# Substitutions in a minibinder against an HxlR family regulator

The starting design is an 84-residue minibinder that lays its strands and loops across a helix and neighbouring loops of an HxlR family transcriptional regulator from Actinomycetes.

Target sequence: MTAERRYGEACPVAHALDVIGDRWALLVVRELRLGPRRYSDLQTALPGAGPNVLTRRLRDLEAGGVLTRRTLPPPAAAQVYELTPWGADLEPVFRALARWGVGSPVPREGRLTADSVMLGLRTFFDADRVPRPWTALFEFRLDRHVFRLRVENGRLTELARGPADTPDVVVAGPQAQVQAVLDGAPPWDRVSVTGDPALLDRLLRASRPTSSGAPAPADLTPGPGGPSGT

Starting binder: MKYALLIIDSELQVAVLIAQSDDPKENKRLEIDLTKFPASIPDSKAEDLSISQVREILKKADPEIAEKYRNVRKFGNRFVLIER

Predicted structure:
């Protein structure tokens, strides 16, 4: 990197693109937003990137200080990739990109991963939509994928893979049904909700635009963004 | 629509109706401002409300919905509203 700059400019935007602008680079970062991943997990998440490309992206992002490798403690003892603090500071960039991307006149095709469903909540989270401070710990089970989400004093302070310790609310079901509930649609009777459903509704109020219901993409009511802007 | 869920949040002073429609793309979420009701209703937790109180909230919030969903069942702090 220091020997050659891709765009040859001192502009901070051009420099950012030198670091994260290669094909797949920012999507590799995306896959680490909810926690560390093994190389094989990244291959599975990004099947369009060949092994040589993925390996090069990981090397370049590590050299650029965006991510690092570490060994998980026993018993897993596996090598994982993880965002550095500077890499994690890309969160507002992902938020802006996702908000811009959901407004595209070209329909977005394909499926969402479980991570993407949950990341949509963070993308559209706005503490001001709930006028009182509130605290809750959620566990979400989308088929076999488990996530925890923490709101502290009205702020989303954690979204990560793995179970919650003593959650206030547990939402569990097939991914499509949980996704529909998170998009504001009934039926809540097709998922399991344990705990106070008012807390789940507060999360939904904070995490989505003011439009009612979970509209189909082509029939969206006024307001930004599809239900899960990943 | 055969049923709807009603959730009451006394801290936010809001009740939320989540109604399933025949077309999943037309499902509805309606917010009901509880500050327009007697103080005893806004200060109550959902699990402490009677079916009669829930019907009062529905009648004042949206008389058409109250007429459509005449039967209410209570499941803890959830209320299931059923068409006849």
């Amino acid at each position: 990197m220091t020997a050659e700059r891709r765009y040859g400019e001192a502009c901070p935007v051009a420099h950012a693109l030198d670091v994260i602008g290669d094909r797949w680079a920012l999507l590799v970062v995306r896959e680490l937003r909810l926690g560390p991943r093994r190389y094989s997990d990244l291959q599975t998440a990004l099947p369009g990137a060949g092994p040589n490309v993925l390996t090069r992206r990981l090397r370049d992002l590590e050299a650029g200080g965006v991510l690092t490798r570490r060994t998980l403690p026993p018993p897993a003892a596996a090598q994982v990739y993880e965002l550095t603090p500077w890499g994690a500071d890309l969160e507002p960039v992902f938020r802006a990109l996702a908000r811009w991307g959901v407004g595209s006149p070209v329909p977005r095709e394909g499926r969402l991963t479980a991570d993407s469903v949950m990341l949509g909540l963070r993308t559209f989270f706005d503490a001001d939509r709930v006028p009182r401070p509130w605290t809750a710990l959620f566990e979400f089970r989308l088929d076999r994928h488990v996530f925890r989400l923490r709101v502290e004093n009205g702020r989303l302070t954690e979204l990560a893979r793995g179970p919650a310790d003593t959650p206030d609310v547990v939402v569990a079901g097939p991914q499509a049904q949980v996704q529909a509930v998170l998009d504001g649609a009934p039926p809540w009777d097709r998922v399991s909700v344990t705990g106070d459903p008012a807390l789940l509704d507060r999360l939904l109020r904070a995490s989505r635009p003011t439009s009612s219901g979970a509209p189909a993409p082509a029939d969206l009511t006024p307001g930004p963004g599809g239900p899960s802007g990943t | 629509m055969k049923y709807a869920l009603l959730i009451i949040d006394s801290e936010l002073q809001v009740a939320v109706l989540i109604a399933q429609s025949d077309d999943p793309k037309e499902n509805k979420r309606l917010e009901i401002d509880l500050t327009k009701f007697p103080a005893s209703i806004p200060d109550s937790k959902a699990e402490d409300l009677s079916i009669s109180q829930v019907r009062e909230i529905l009648k004042k919030a949206d008389p058409e919905i109250a007429e459509k969903y005449r039967n209410v069942r209570k499941f803890g702090n959830r209320f299931v509203l059923i068409e006849r």

Binder Leu5, Ile7 and Ile18 gather around target Trp188, while binder Leu12 lies against target Val130 and Arg132. Binder Asp9, Glu11, Arg29 and Glu31 form salt bridges along the helix carrying target Asp201, Arg202 and Arg205. Throughout, residues numbered above 84 are the target's and the rest are the binder's. All structures and binding changes are computed, not measured. Each variant is built on the best design so far, called the reference, and compared with it.

## Asp11 and Gln29

Changing glutamate 11 to aspartate and arginine 29 to glutamine yields a binder predicted to grip less firmly. The original residues form salt bridges with target Arg202 and Asp201, respectively. Shortening one and neutralizing the other may weaken both links, but the variant cannot be placed reliably.

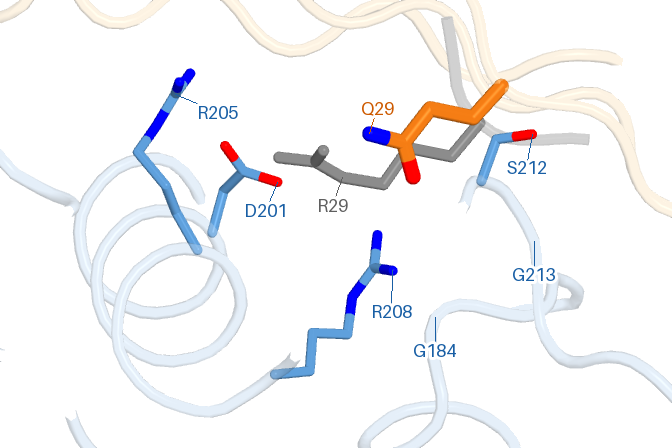
Arginine 29 to glutamine near target Asp201 and Arg205, with the old side chain gray, the new orange and target residues blue. Only one of the repeated predictions is pictured each time, with dashes for its possible hydrogen bonds; the text follows the consensus of the predictions, so the two can differ.

## Phe20 and Ser25

With glutamine 20 to phenylalanine and lysine 25 to serine, binding is expected to go down. Gln20 rests on target Pro186 and Pro187, while Lys25 has no lasting contact. The variant's position is too uncertain to explain the loss.

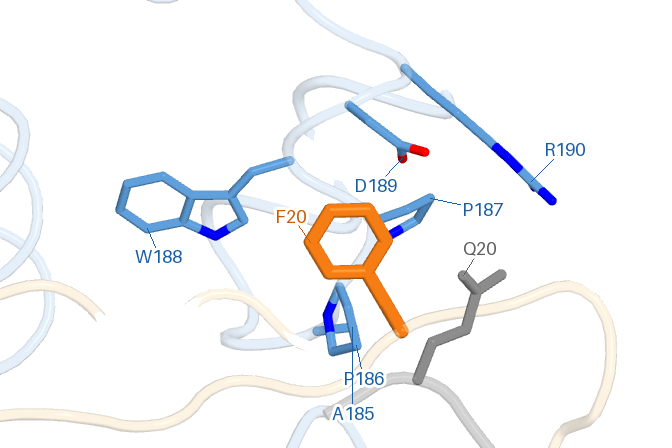
Glutamine 20 to phenylalanine near target Pro186 and Pro187.

## Thr18 and Phe19

Modelled binding is essentially unchanged by isoleucine 18 to threonine with alanine 19 to phenylalanine. The binder sits differently, trading Ile18's packing on target Pro186 and Trp188 for a hydrogen bond from Thr18 to the Gly213 backbone. Phe19 finds no consistent partner, and the reference stays.

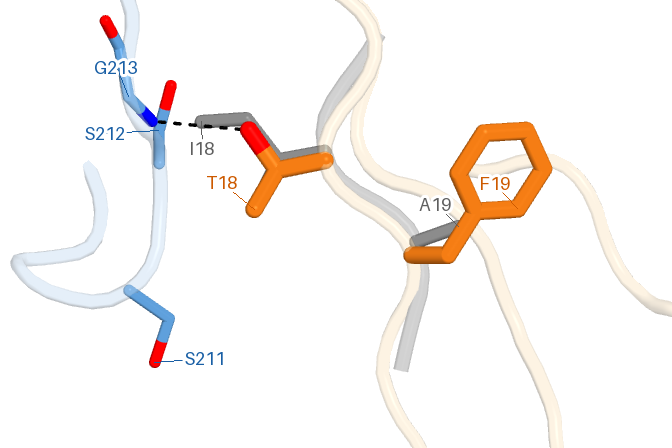
Isoleucine 18 to threonine and alanine 19 to phenylalanine, with target Ser211, Ser212 and Gly213.

## Tyr18 and Ser78

Isoleucine 18 to tyrosine with arginine 78 to serine gives a firmer predicted grip. Tyr18 lies on target Pro186 and Pro187, good partners for an aromatic ring, and hydrogen-bonds to Asp201. Ser78 only grazes Pro197, where arginine packed, and the shifted binder gains a hydrogen bond from Gln20 to Asp189. Both substitutions carry forward, their separate effects unknown.

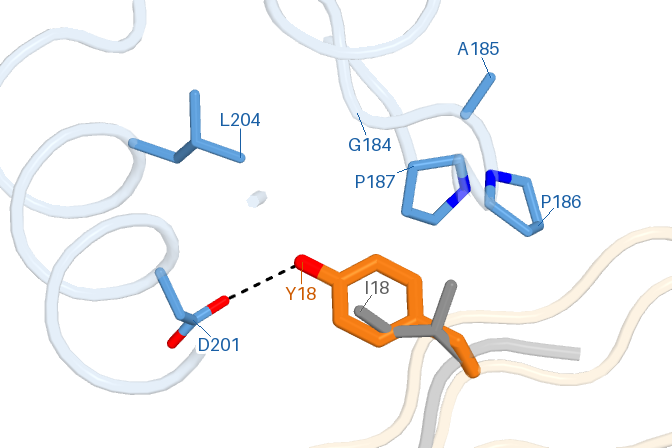
Isoleucine 18 to tyrosine near target Pro186, Pro187 and Asp201.

## His16

If valine 16 is changed to histidine, predicted binding falls. Both residues touch target Asp201, but the binder shifts, perhaps to accommodate the larger ring, and Tyr3 and Gln20 lose their hydrogen bonds to Asp189.

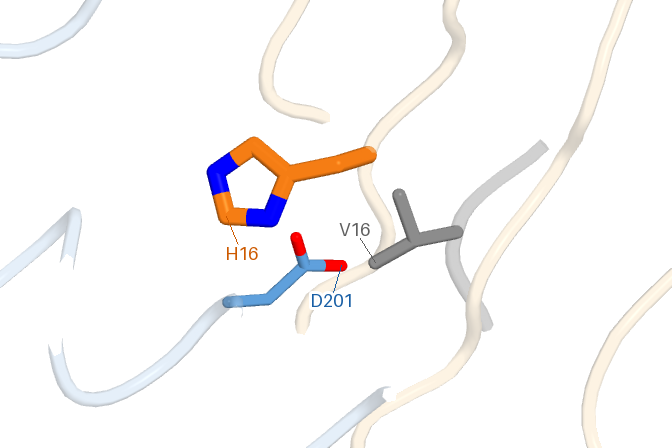
Valine 16 to histidine beside target Asp201.

## Phe12 and Trp18

Computed binding is impaired by leucine 12 to phenylalanine with tyrosine 18 to tryptophan. Phe12 adds a backbone hydrogen bond to target Arg132. Trp18 reaches Leu204 but lacks tyrosine's hydrogen bond to Asp201, and the bonds to Asp189 disappear. Either substitution could be responsible.

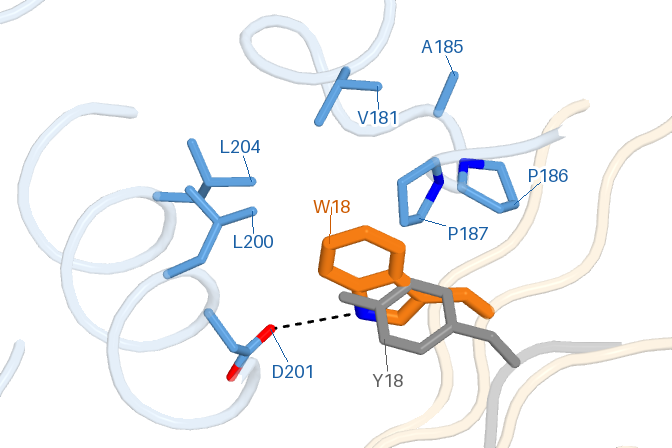
Tyrosine 18 to tryptophan near target Pro186, Asp201 and Leu204.

## Phe12 and Gln79

Leucine 12 to phenylalanine with phenylalanine 79 to glutamine yields a binder expected to hold more firmly. Phe12 keeps leucine's contacts with target Val130, Arg132 and Arg202, leaves Arg205 and adds the backbone bond to Arg132. Neither residue at 79 steadily touches the target. The Asp189 bonds vanish here too, suggesting that their loss alone does not explain the preceding setbacks. Both substitutions are kept.

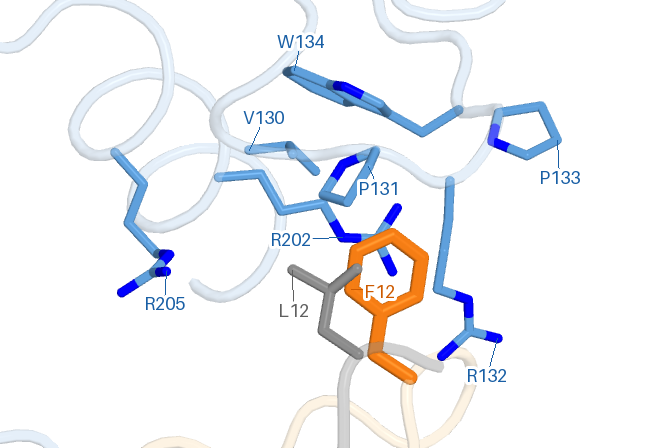
Leucine 12 to phenylalanine among target Val130, Arg132 and Arg202.

## Ile3 and His29

With tyrosine 3 to isoleucine and arginine 29 to histidine, modelled binding goes down. Ile3 loses tyrosine's contact with target Pro187. His29 touches Arg205 but replaces the Asp201 salt bridge with a hydrogen bond. Both losses plausibly contribute.

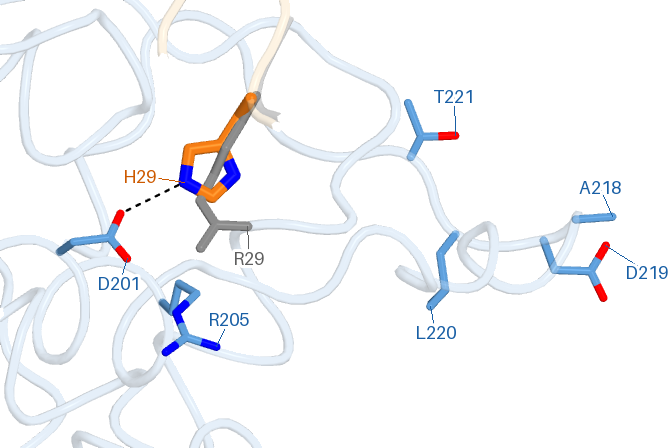
Arginine 29 to histidine near target Asp201 and Arg205.

## Leu12

Predicted binding is greatly impaired by returning phenylalanine 12 to leucine. Leucine touches the same three target residues without the backbone bond to Arg132, and Tyr3, Ile7 and Tyr18 each lose a contact as the binder shifts. This isolates a benefit of Phe12, whose ring may help seat the whole sheet.

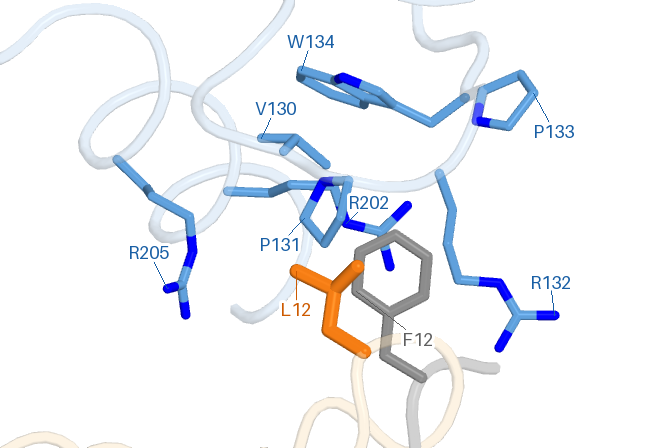
Phenylalanine 12 to leucine among target Val130, Arg132 and Arg202.

## Thr16

Valine 16 to threonine produces a firmer computed grip. Threonine keeps valine's branched, strand-friendly shape but offers a hydroxyl, turning simple contact with target Asp201 into a hydrogen bond, the likely source of the gain. The binder also shifts, bringing Tyr3 onto Pro186 and Trp188. This variant becomes the reference.

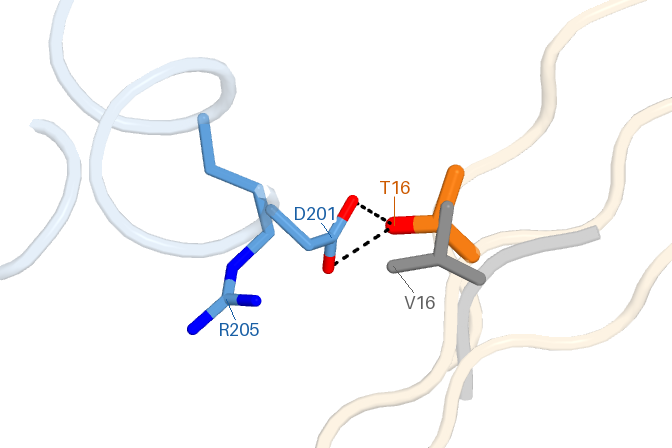
Valine 16 to threonine near target Asp201 and Arg205.

## Asp18

If tyrosine 18 is changed to aspartate, binding is expected to drop sharply. The ring covers the target loop from Gly184 to Pro187, whereas aspartate reaches only Pro186. Its negative charge may also be unwelcome near Asp201.

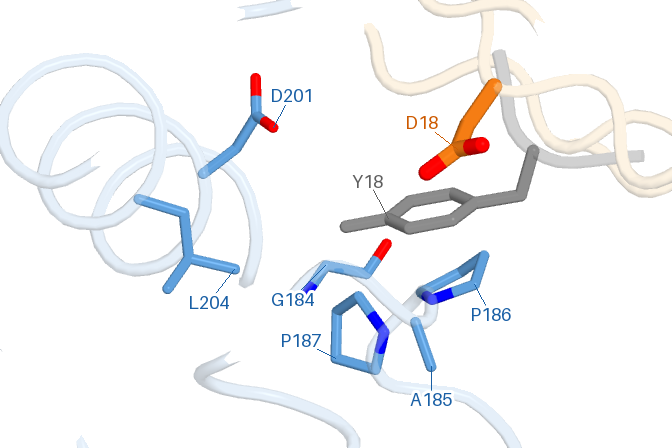
Tyrosine 18 to aspartate near target Pro186, Pro187 and Asp201.

## Asp12 and Phe79

Modelled binding is severely impaired by phenylalanine 12 to aspartate with glutamine 79 to phenylalanine. Asp12 gains a salt bridge to target Arg205 but abandons Val130, Arg132, Trp134 and Arg202. Position 79 touches Pro197 either way, so losing the ring at 12 is the likelier cause.

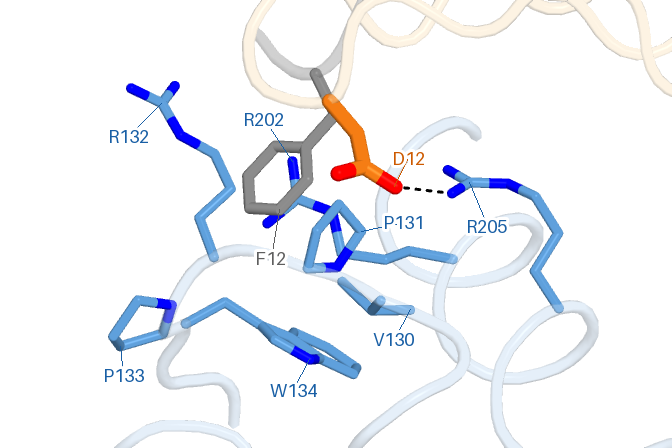
Phenylalanine 12 to aspartate near target Trp134, Arg202 and Arg205.

## Tyr12 and Val81

Phenylalanine 12 to tyrosine with leucine 81 to valine yields a far weaker predicted grip. Tyr12 hydrogen-bonds to the backbone of target Arg132 but loses Trp134. The shorter Val81 still reaches Trp188, and the binder shifts. These contacts do not separate the two effects.

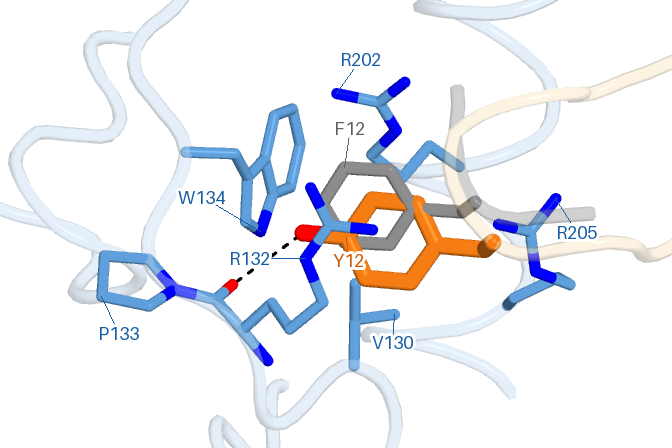
Phenylalanine 12 to tyrosine near target Arg132 and Trp134.

## Trp9

With aspartate 9 to tryptophan, computed binding falls steeply. Asp9 pairs with both target Arg202 and Arg205, salt bridges that a bulky, neutral ring cannot make. That probably explains the loss, though no dependable arrangement emerges for the variant.

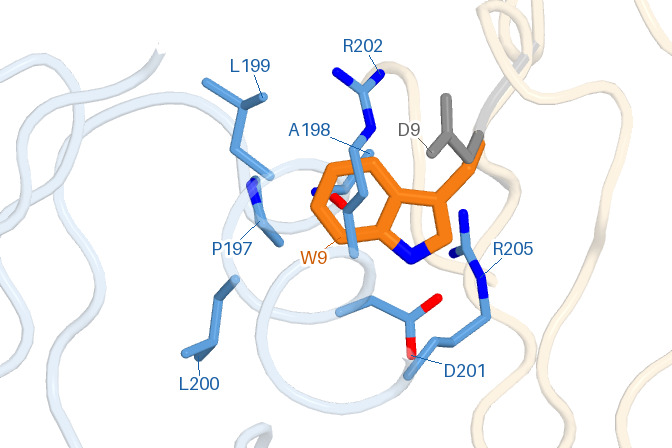
Aspartate 9 to tryptophan near target Arg202 and Arg205.

## Ile3 and Phe18

Predicted binding is badly impaired by tyrosine 3 to isoleucine with tyrosine 18 to phenylalanine. Ile3 keeps target Trp188 but loses Pro186 and a hydrogen bond to Asp189. Phe18 stays on the prolines, exchanging Gly184 for Trp188. Position 3 visibly loses more, but the missing hydroxyl at 18 may also matter.

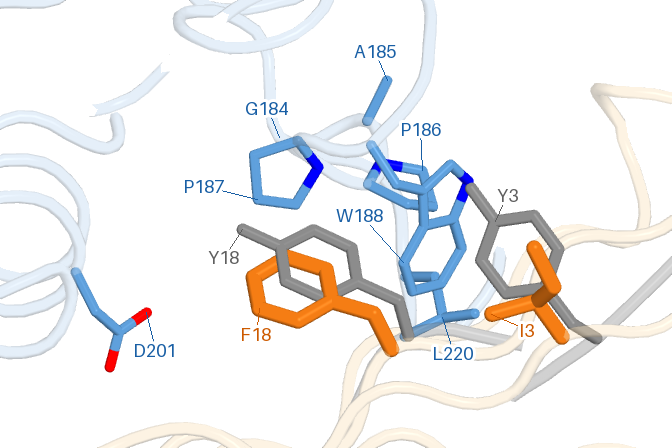
Tyrosine 3 to isoleucine and tyrosine 18 to phenylalanine around target Pro186, Pro187 and Trp188.

## Asp12 and Trp18

Phenylalanine 12 to aspartate with tyrosine 18 to tryptophan gives a binder expected to hold far less firmly. Asp12 again trades the ring's packing for a salt bridge to target Arg205. Trp18 spreads onto Val181, Trp188 and Leu204 and hydrogen-bonds to Asp201, while Leu81 leaves Trp188. The wider coverage apparently cannot offset the losses.

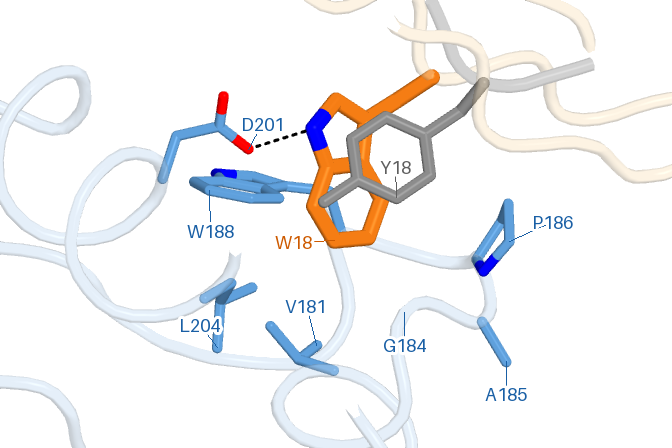
Tyrosine 18 to tryptophan among target Val181, Trp188, Asp201 and Leu204.

## Tyr12

If phenylalanine 12 to tyrosine is applied alone, modelled binding goes down. Tyr12 hydrogen-bonds to the backbone of target Pro133 but again loses Trp134, suggesting that the hydroxyl keeps the ring from settling. The larger drop with Val81 implies that shortening Leu81 adds its own cost.

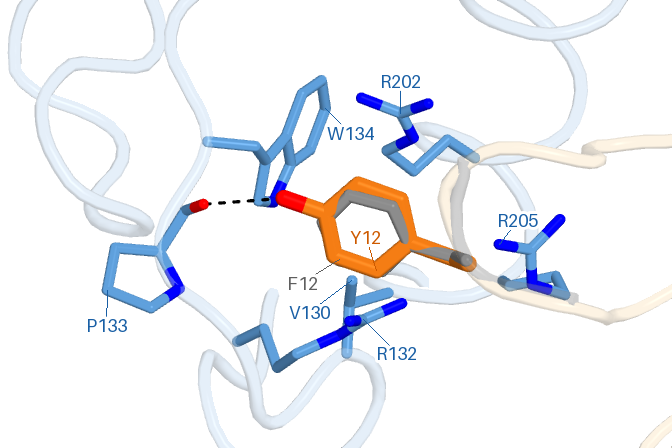
Phenylalanine 12 to tyrosine near target Pro133 and Trp134.

## The design with Phe12, Thr16, Tyr18, Ser78 and Gln79

The best design is the Thr16 variant, which carries these five substitutions and is predicted to bind far better than the start, with a confidently modelled interface.

Final binder: MKYALLIIDSEFQVATLYAQSDDPKENKRLEIDLTKFPASIPDSKAEDLSISQVREILKKADPEIAEKYRNVRKFGNSQVLIER

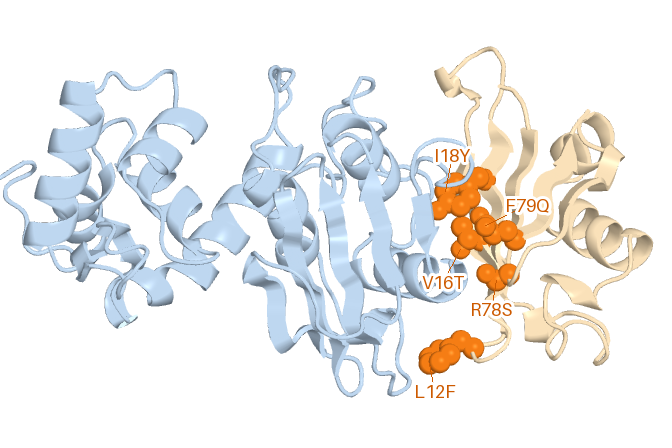
The final complex, with the target pale blue, the binder pale orange and substituted side chains as orange spheres.

The predictions favor aromatic rings on two target patches. Phenylalanine at binder position 12 fits among Val130, Arg132, Trp134 and Arg202, outperforming leucine and tyrosine. Tyrosines at 3 and 18 cover the loop from Gly184 to Asp189, supported by nonpolar Leu5, Ile7 and Leu81.

Along the target helix, they favor complementary polar groups: acids at 9 and 11 facing Arg202, and a small hydrogen-bond donor at 16 and arginine at 29 facing Asp201. The evidence for positions 3, 11 and 29 comes only from paired substitutions, and neither Ser78 nor Gln79 is tested alone.

They disfavor bulky rings at 9 or 16 and aspartate at 12 or 18. At position 12 especially, avoid giving up ring packing to gain a hydrogen bond or salt bridge.